# Designing an antibody Fv against a putative quinol monooxygenase

The target is a putative quinol monooxygenase from Thermodesulfobacteriota: MNNNLVFTVQFDIKPEYISIFEKSLLHILNNMSAEDTFVSCYLDKNLSNETRYILYEIWNEPSVEAFIENQGSKEYRTEFNENIDNWTSSEKKVTMLAPVQEWHK

The starting Fv, numbered sequentially along its heavy (H:) and light (L:) chains, with target residues left unprefixed: VH: QVQLVQSGAEVKKPGASVKVSCKASGYSFTDFVMNWVRQAPGQGLEWIGWITGSYGRTKYNEKFKGRVTMTRDTSISTAYMELSRLRSDDTAVYYCATFFFKLYSIEYYWGQGTLVTVSS VL: DIQMTQSPSSLSASVGDRVTITCKASQNIYKNLAWFQQKPGKAPKALIYSATSLQSGVPSRFSGSGSGTDFTLTISSLQPEDFATYYCQQQTGGRWTFGQGTKLEIK

The predicted pose of the binder on its target:
Amino acid sequence: MNNNLVFTVQFDIKPEYISIFEKSLLHILNNMSAEDTFVSCYLDKNLSNETRYILYEIWNEPSVEAFIENQGSKEYRTEFNENIDNWTSSEKKVTMLAPVQEWHK
Amino acid sequence: QVQLVQSGAEVKKPGASVKVSCKASGYSFTDFVMNWVRQAPGQGLEWIGWITGSYGRTKYNEKFKGRVTMTRDTSISTAYMELSRLRSDDTAVYYCATFFFKLYSIEYYWGQGTLVTVSS
Amino acid sequence: DIQMTQSPSSLSASVGDRVTITCKASQNIYKNLAWFQQKPGKAPKALIYSATSLQSGVPSRFSGSGSGTDFTLTISSLQPEDFATYYCQQQTGGRWTFGQGTKLEIK
Repeated sequence: MNNNLVFTVQFDIKPEYISIFEKSLLHILNNMSAEDTFVSCYLDKNLSNETRYILYEIWNEPSVEAFIENQGSKEYRTEFNENIDNWTSSEKKVTMLAPVQEWHK
Repeated sequence: QVQLVQSGAEVKKPGASVKVSCKASGYSFTDFVMNWVRQAPGQGLEWIGWITGSYGRTKYNEKFKGRVTMTRDTSISTAYMELSRLRSDDTAVYYCATFFFKLYSIEYYWGQGTLVTVSS
Repeated sequence: DIQMTQSPSSLSASVGDRVTITCKASQNIYKNLAWFQQKPGKAPKALIYSATSLQSGVPSRFSGSGSGTDFTLTISSLQPEDFATYYCQQQTGGRWTFGQGTKLEIK
């Protein structure tokens, strides 16, 4: 039974900002890998629009509110949070997910 | 390219402390999560804990809590692990190790290891 | 805490053999598993990351499979330089957990 908090985040990045976006995102990912409640993250690009990034995040946090409180203001997120609106061509899209089932082979 | 270079071998008596250093180069120290791992002679790998480069946050394996302290000096890109109240079963090679998420890979780096021998 | 159970603990094989080493996690770790090779007197060397992805510079005879709780490292045609100890390692929950290791010896 998976009781983790699961969500996706979609970013549409202006082509001229891809390099700095990726660098800033990796700074977050490397630091967040040490968090007790971080479980896993998948980063994908849209095959039809390679400026669209999708993160699928899995956290051992009891709620969205807890995640925002515990993780949202971490110091290693500051540069990204302050600049992301300038780097994106459209507003980021967050989709909260309810885990149903996993099949592994 | 990333390198992790550790301090030299140490011989200690029971009850003493040891402090091992790990100097990192070739990547931004603020992206390091520096892990410490030990290996007793003929034994497997045992995780001790980690320290983050940028903010100095730590997490320790409960087995070592109360005896281990990890610190870092960002000005010289160096992480430290200190183990106190040494016992003969603390004799091991101590490694620093890290990994970096890249977009298309995860890269792992290990120090060369530091032998700590605890004997009376 | 997540436990990693690795088998076999030791294995004797000949050059050219196909070798399989398994690792089982006590709970779902998704694909957050790496395989390391260690030779005597040396630091471990990464072979596989994210359960199935080959590290740069590692020969293609090495492969990893699995996700969730059951993972396998395969060496398709054993070479003399492959005699070493192998470890699986997980990274979920902000800590590292290693399997007990598999010592691969020449027959």

All structures and binding effects here are computed predictions, not measurements.

1. The first variant pairs H:F100Q, at a CDR-H3 residue grazing N30, with L:G93R, at a CDR-L3 glycine that hydrogen-bonds to F38, backbone to backbone. Versus the starting sequence, it is predicted to bind better, and it becomes the parent sequence. H:Q100 still grazes N30, while L:R93 keeps the bond and packs against V39. Some neighboring contacts fade, but H:F32 settles against N30 and L:G94 gains a backbone bond to E35. Either substitution could be responsible.

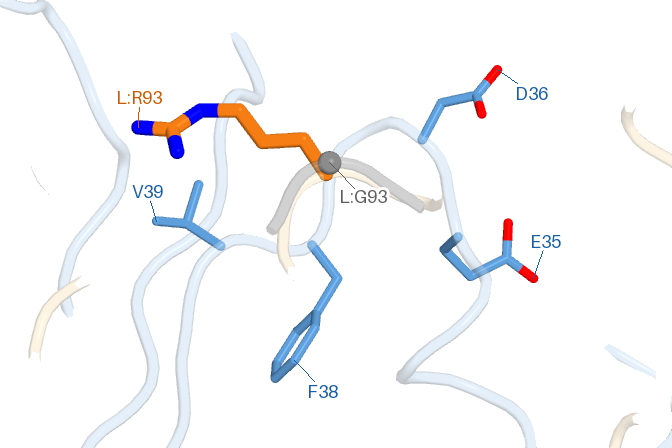
L:G93R beside E35, D36, F38 and V39, with the old side chain gray, the new one orange and target residues blue. Each close-up shows one of several predicted models, with close polar atoms joined by dashes; the text follows the consensus of the predictions, so the two can differ.

2. H:D31Q, H:V33W and H:R57K replace an aspartate bonded to H27 and N31, a valine brushing N30 and A34, and an arginine salt-bridged to E35. Grafting them onto the parent sequence loosens its predicted grip. The tryptophan packs on S33 and A34 and the lysine keeps the bridge, but the glutamine loses the hydrogen bonds, a plausible cost.

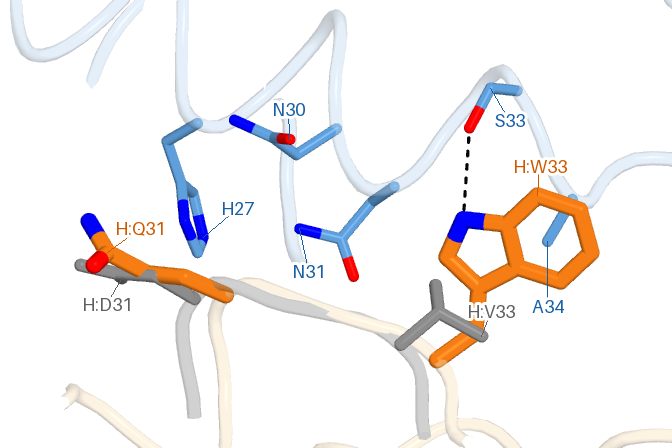
H:D31Q and H:V33W near H27, N30, N31, S33 and A34.

3. L:N32S shortens a CDR-L1 side chain that hydrogen-bonds to S40, and L:G94F enlarges the glycine bonded to E35. Here's what they do: predicted affinity falls sharply, and no reliable pose emerges. Serine may not reach S40, or the loop may need glycine's flexibility.

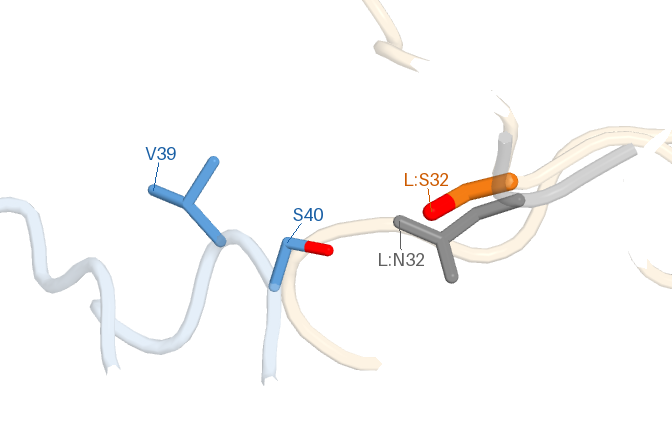
L:N32S laid onto the parent's pose, beside V39 and S40.

4. H:F101P, L:Y30N and L:G94N alter that glycine and two aromatics. H:F101 packs on L29, N30 and S33 and bonds to N30 through its backbone; L:Y30 covers V39, S40, I58 and E102 and hydrogen-bonds to E102. When introduced, they severely impair predicted binding, leaving the pose uncertain. Losing both rings probably strips away much of the packing.

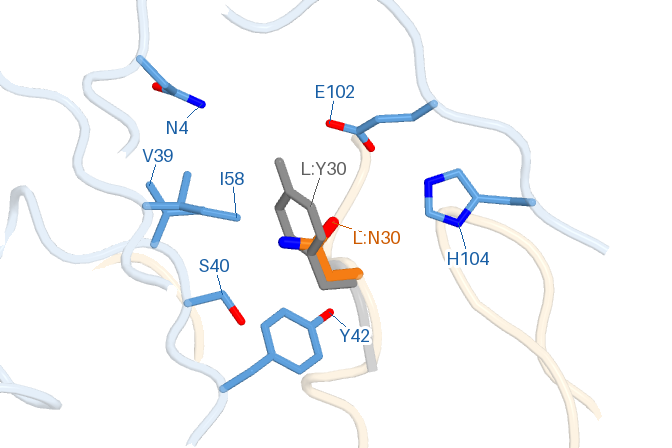
L:Y30N laid onto the parent's pose, near V39, S40, Y42, I58 and E102.

5. H:Y55F, H:L103A and L:T92I change residues that rest on E75, pack on E22 and L26, and skim F38 and V39, respectively. Versus the parent sequence, modelled binding is far worse. The phenylalanine and isoleucine keep similar contacts, but alanine only grazes L26, and L:Y30 loses its bond to E102. These losses may contribute, though no single substitution can be blamed.

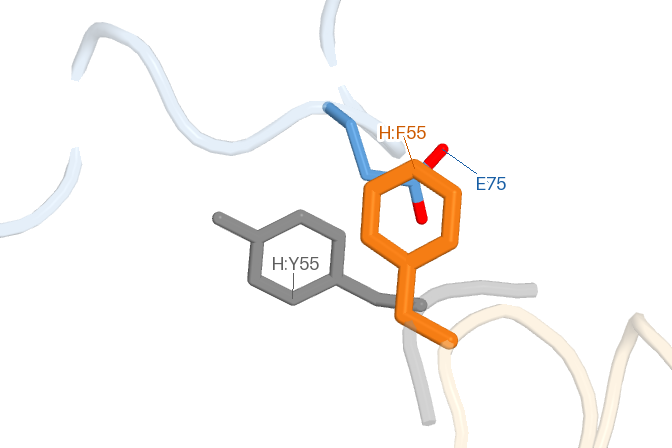
H:Y55F next to E75.

6. H:T30K changes a residue just touching H27, H:L103F enlarges the leucine on E22 and L26, and L:G94N replaces the glycine bonded to E35. Grafting them on greatly loosens the predicted grip. With no dependable pose, contacts cannot explain why, although position 94 is a recurring suspect.

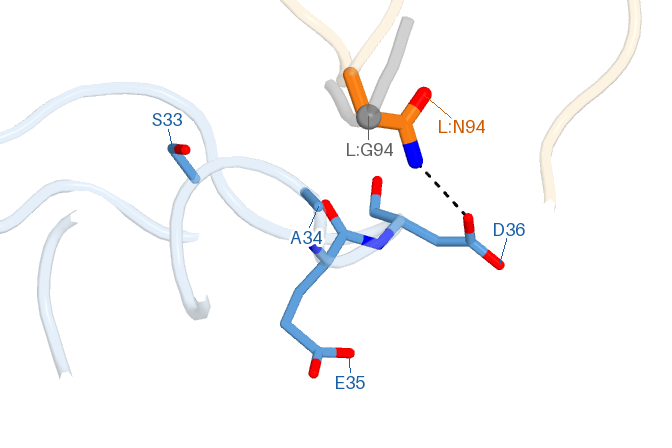
L:G94N near S33, A34, E35 and D36.

7. L:Y30N removes the ring over V39, S40, I58 and E102, while L:R93P replaces the residue bonded to F38 and packed on V39. Here's what the pair does: it lowers expected affinity steeply, with no trustworthy pose. Asparagine covers less surface than tyrosine, and proline has no backbone NH to donate, so both could hurt.

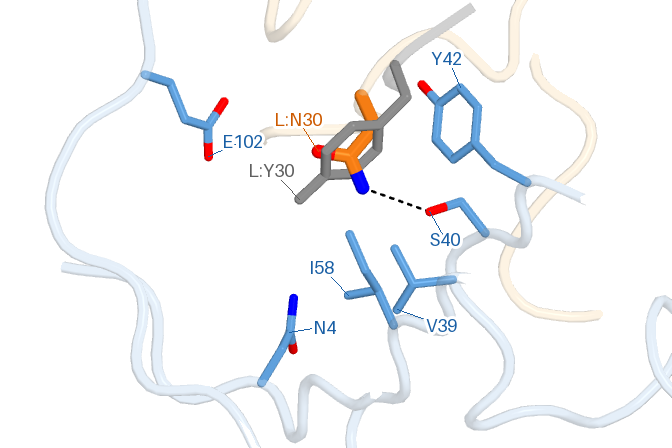
L:Y30N near V39, S40, Y42, I58 and E102.

8. L:R93A alone trims the arginine that packs on V39 and bonds to F38 through its backbone. When introduced, it has little effect on predicted binding, and the parent sequence stays. The V39 packing goes, the backbone bond survives, and L:T92 gains hydrogen bonds to the F38 and V39 backbone. The arginine side chain appears dispensable.

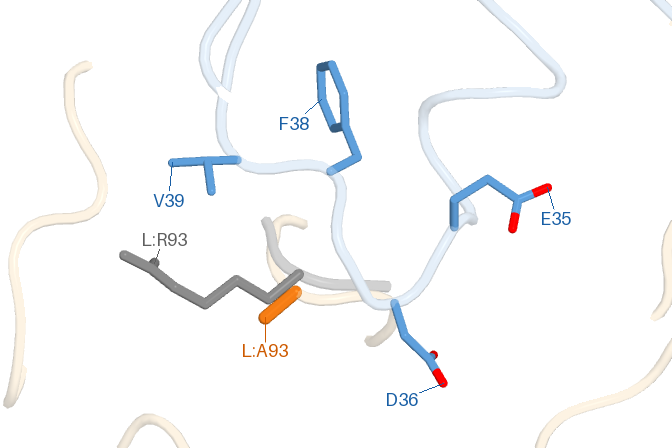
L:R93A beside E35, D36, F38 and V39.

9. H:Y55R and H:Y104E exchange tyrosines for charged residues, the first packed on E75 and the second hydrogen-bonded to K45. Versus the parent sequence, this variant is predicted to bind worse. The charges look complementary, yet the arginine packs on E75 without a salt bridge and the glutamate finds no lasting contact, perhaps being too short.

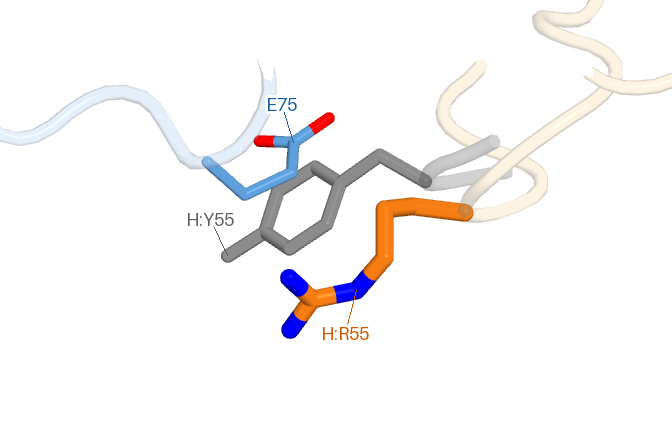
H:Y55R next to E75.

10. H:Y104F removes only the hydroxyl from the CDR-H3 tyrosine bonded to K45. Grafting it onto the parent sequence loosens the modelled grip. Phenylalanine makes no stable contact with the target, suggesting that this position earns its keep through the hydrogen bond.

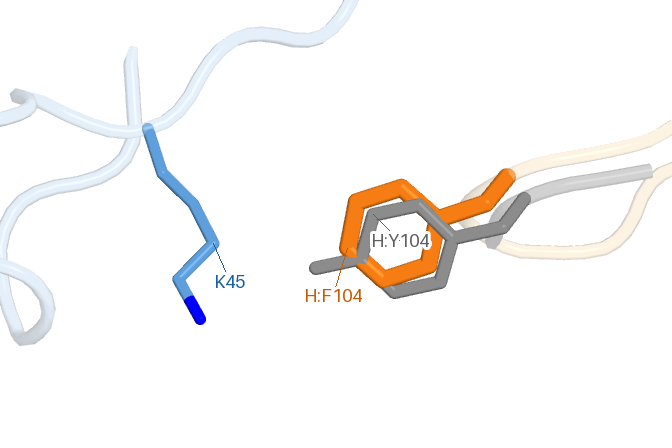
H:Y104F next to K45.

11. H:F99S shrinks a CDR-H3 residue that only brushes N30. Here's what it does: it raises predicted affinity, giving a new parent sequence. Serine also brushes N30, and H:L103 actually loses its packing on E22 and L26. The contacts do not explain the gain; a smaller residue might let the loop settle differently.

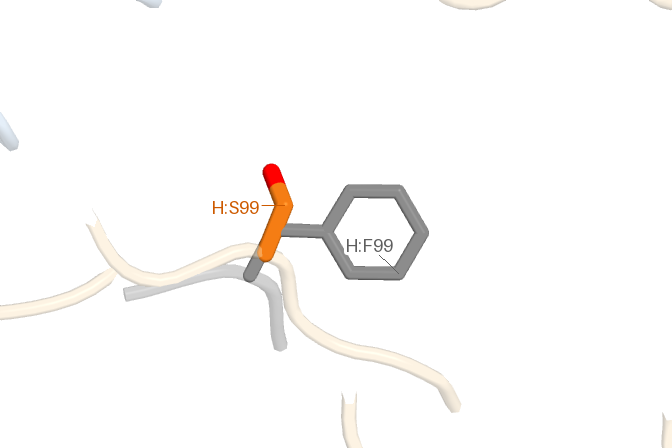
H:F99S, with no target residue close enough to be drawn.

12. H:F32L changes a residue packed on N30, H:T52S one lightly touching N31 and A34, and L:Q91G one without a persistent contact. When introduced, these smaller residues improve predicted binding, and all are carried forward. Leucine keeps the N30 packing, serine skims N31 and glycine grazes S33. H:Y55 now packs on and hydrogen-bonds to H27, and H:L103 regains E22. Together, the substitutions may let the loops sit closer.

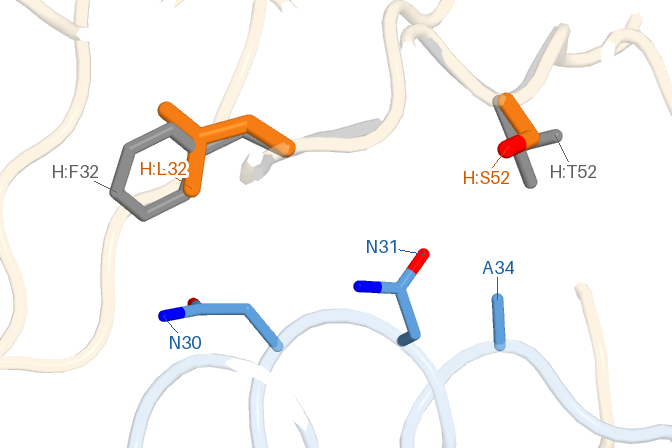
H:F32L and H:T52S near N30, N31 and A34.

13. H:D31Y replaces the aspartate bonded to H27 and N31, and L:Y30F removes the hydroxyl from the tyrosine bonded to E102. Versus the parent sequence, computed binding is worse. H:Y31 packs on H27 and L:F30 keeps its ring contacts, but their hydrogen bonds disappear, as does that of H:Y104 to K45. Packing seems a poor replacement for these polar contacts.

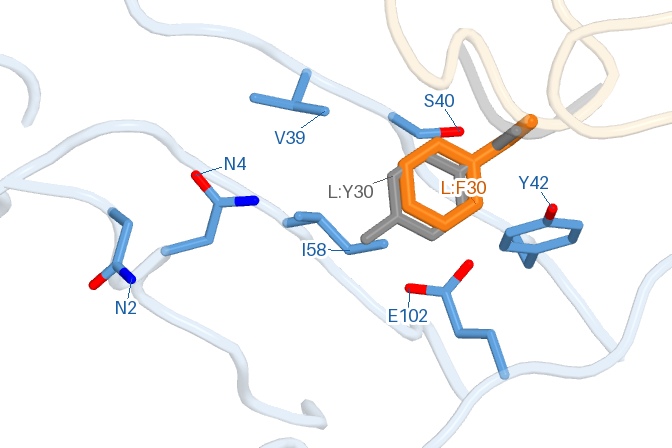
L:Y30F near V39, S40, Y42, I58 and E102.

14. H:Y55L replaces the tyrosine against H27, E75 and Y76. It comes with L:T92I, at a threonine now bonded to the F38 and V39 backbone, and L:G94D, at the glycine bonded to E35. Grafting them on greatly weakens the predicted grip, and no convincing pose remains. Lost hydroxyls could matter, as could an aspartate near acidic E35 and D36.

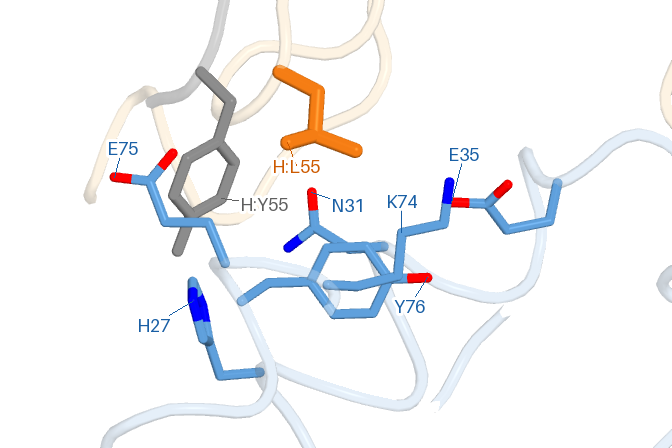
H:Y55L near H27, N31, E75 and Y76.

15. H:Y55S shrinks that same tyrosine, and L:N32V replaces an asparagine bonded to S40 and the V39 backbone. Here's what they do: expected affinity drops sharply. Serine only grazes E75, valine packs on S40 without bonding, and L:T92 loses its bonds to the target backbone. A new bond from H:S54 to E75 apparently cannot compensate.

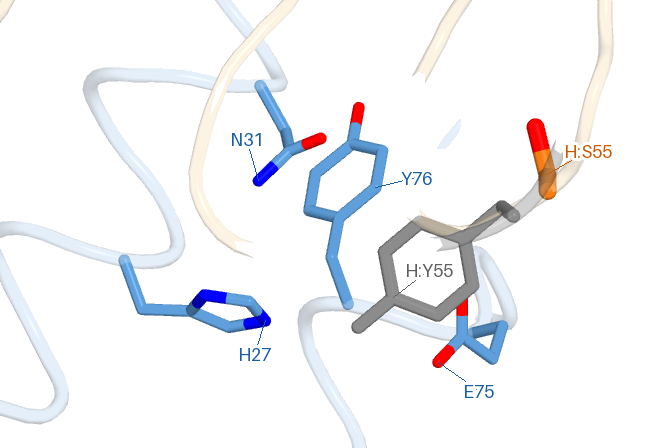
H:Y55S near H27, N31, E75 and Y76.

16. H:Y104R, L:G91L and L:R93P change the tyrosine bonded to K45, the glycine grazing S33 and the arginine bonded to F38. When introduced, they impair predicted binding. H:R104 and L:L91 hold no contact, while proline only brushes E35, D36 and F38. The missing bonds to K45 and F38 are likely costs.

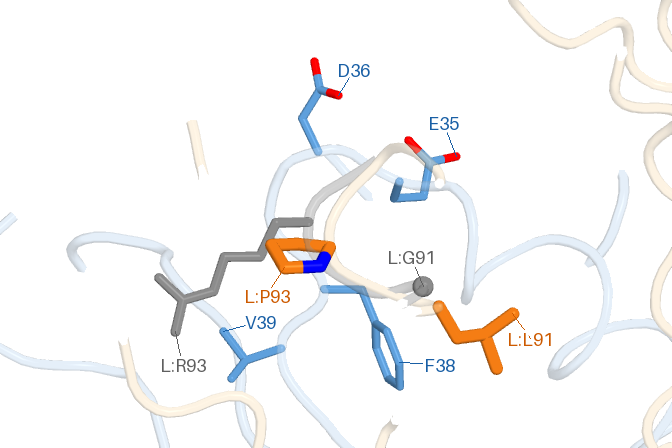
L:R93P and L:G91L near E35, D36, F38 and V39.

17. H:R57Y replaces the CDR-H2 arginine that bridges to E35 despite lying near positive K74, and L:G94L replaces the glycine bonded to E35. Versus the parent sequence, predicted binding is far worse, with no credible pose. Tyrosine cannot form the salt bridge and leucine may distort CDR-L3, so E35 could lose both partners.

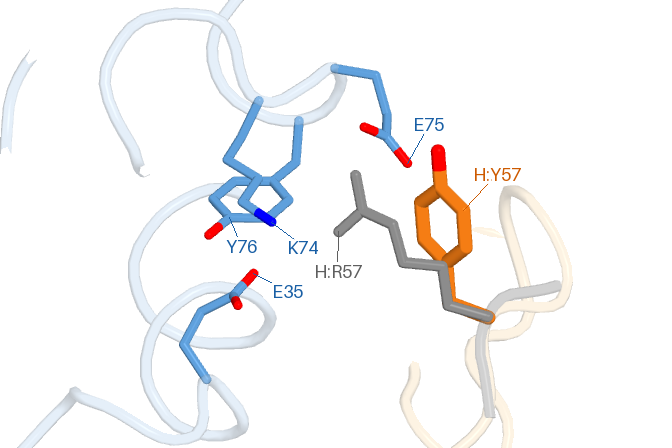
H:R57Y laid onto the parent's pose, near E35, K74, E75 and Y76.

The best design is variant 12, which carries H:F32L, H:T52S, H:F99S, H:F100Q, L:Q91G and L:G93R. It is predicted to bind far better than the starting Fv, with a confidently modelled interface.

Its sequence is: VH: QVQLVQSGAEVKKPGASVKVSCKASGYSFTDLVMNWVRQAPGQGLEWIGWISGSYGRTKYNEKFKGRVTMTRDTSISTAYMELSRLRSDDTAVYYCATSQFKLYSIEYYWGQGTLVTVSS VL: DIQMTQSPSSLSASVGDRVTITCKASQNIYKNLAWFQQKPGKAPKALIYSATSLQSGVPSRFSGSGSGTDFTLTISSLQPEDFATYYCQQGTRGRWTFGQGTKLEIK

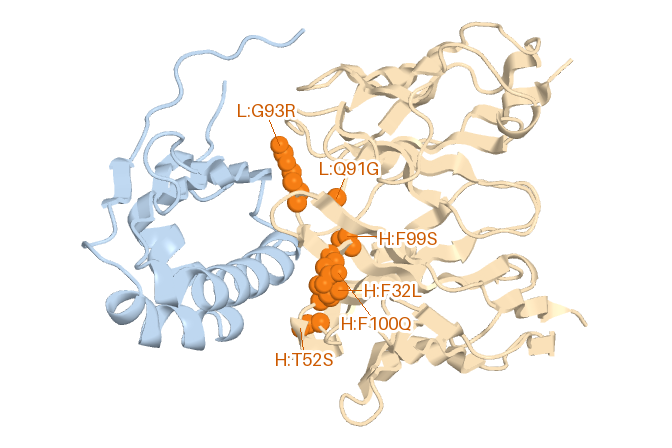
The final complex, with the target pale blue, the binder pale orange and side chains that differ from the start as orange spheres.

## What this target wants from a binder

Along the target helix bearing H27 and N30, the predictions favor aromatic packing with well-placed hydrogen bonds: H:F101 against L29, N30 and S33, and H:Y55 and H:D31 at H27. H:V33 and H:W50 cover A34, and H:L103 reaches E22. The acidic loop residues E35 and D36 pair with positive H:R57 and H:K59. K45 favors tyrosine at H:104, where removing just the hydroxyl weakens predicted binding.

On the light chain, the models favor L:Y30 across V39, S40, I58 and E102, with polar L:N32 and L:T92 bonding to the target backbone at F38 and V39. L:93 seems to contribute mainly through its backbone, so arginine or alanine serves, while proline is best avoided. Glycine is the safest choice at L:94: every variant replacing it loses a reliable pose, although each carries other substitutions too.

Smaller residues are favored at H:99 and, as a group, at H:32, H:52 and L:91. The predictions discourage trading established hydrogen bonds for bulk, shrinking the aromatics that carry the interface, or adding a charge simply because an opposite one lies nearby.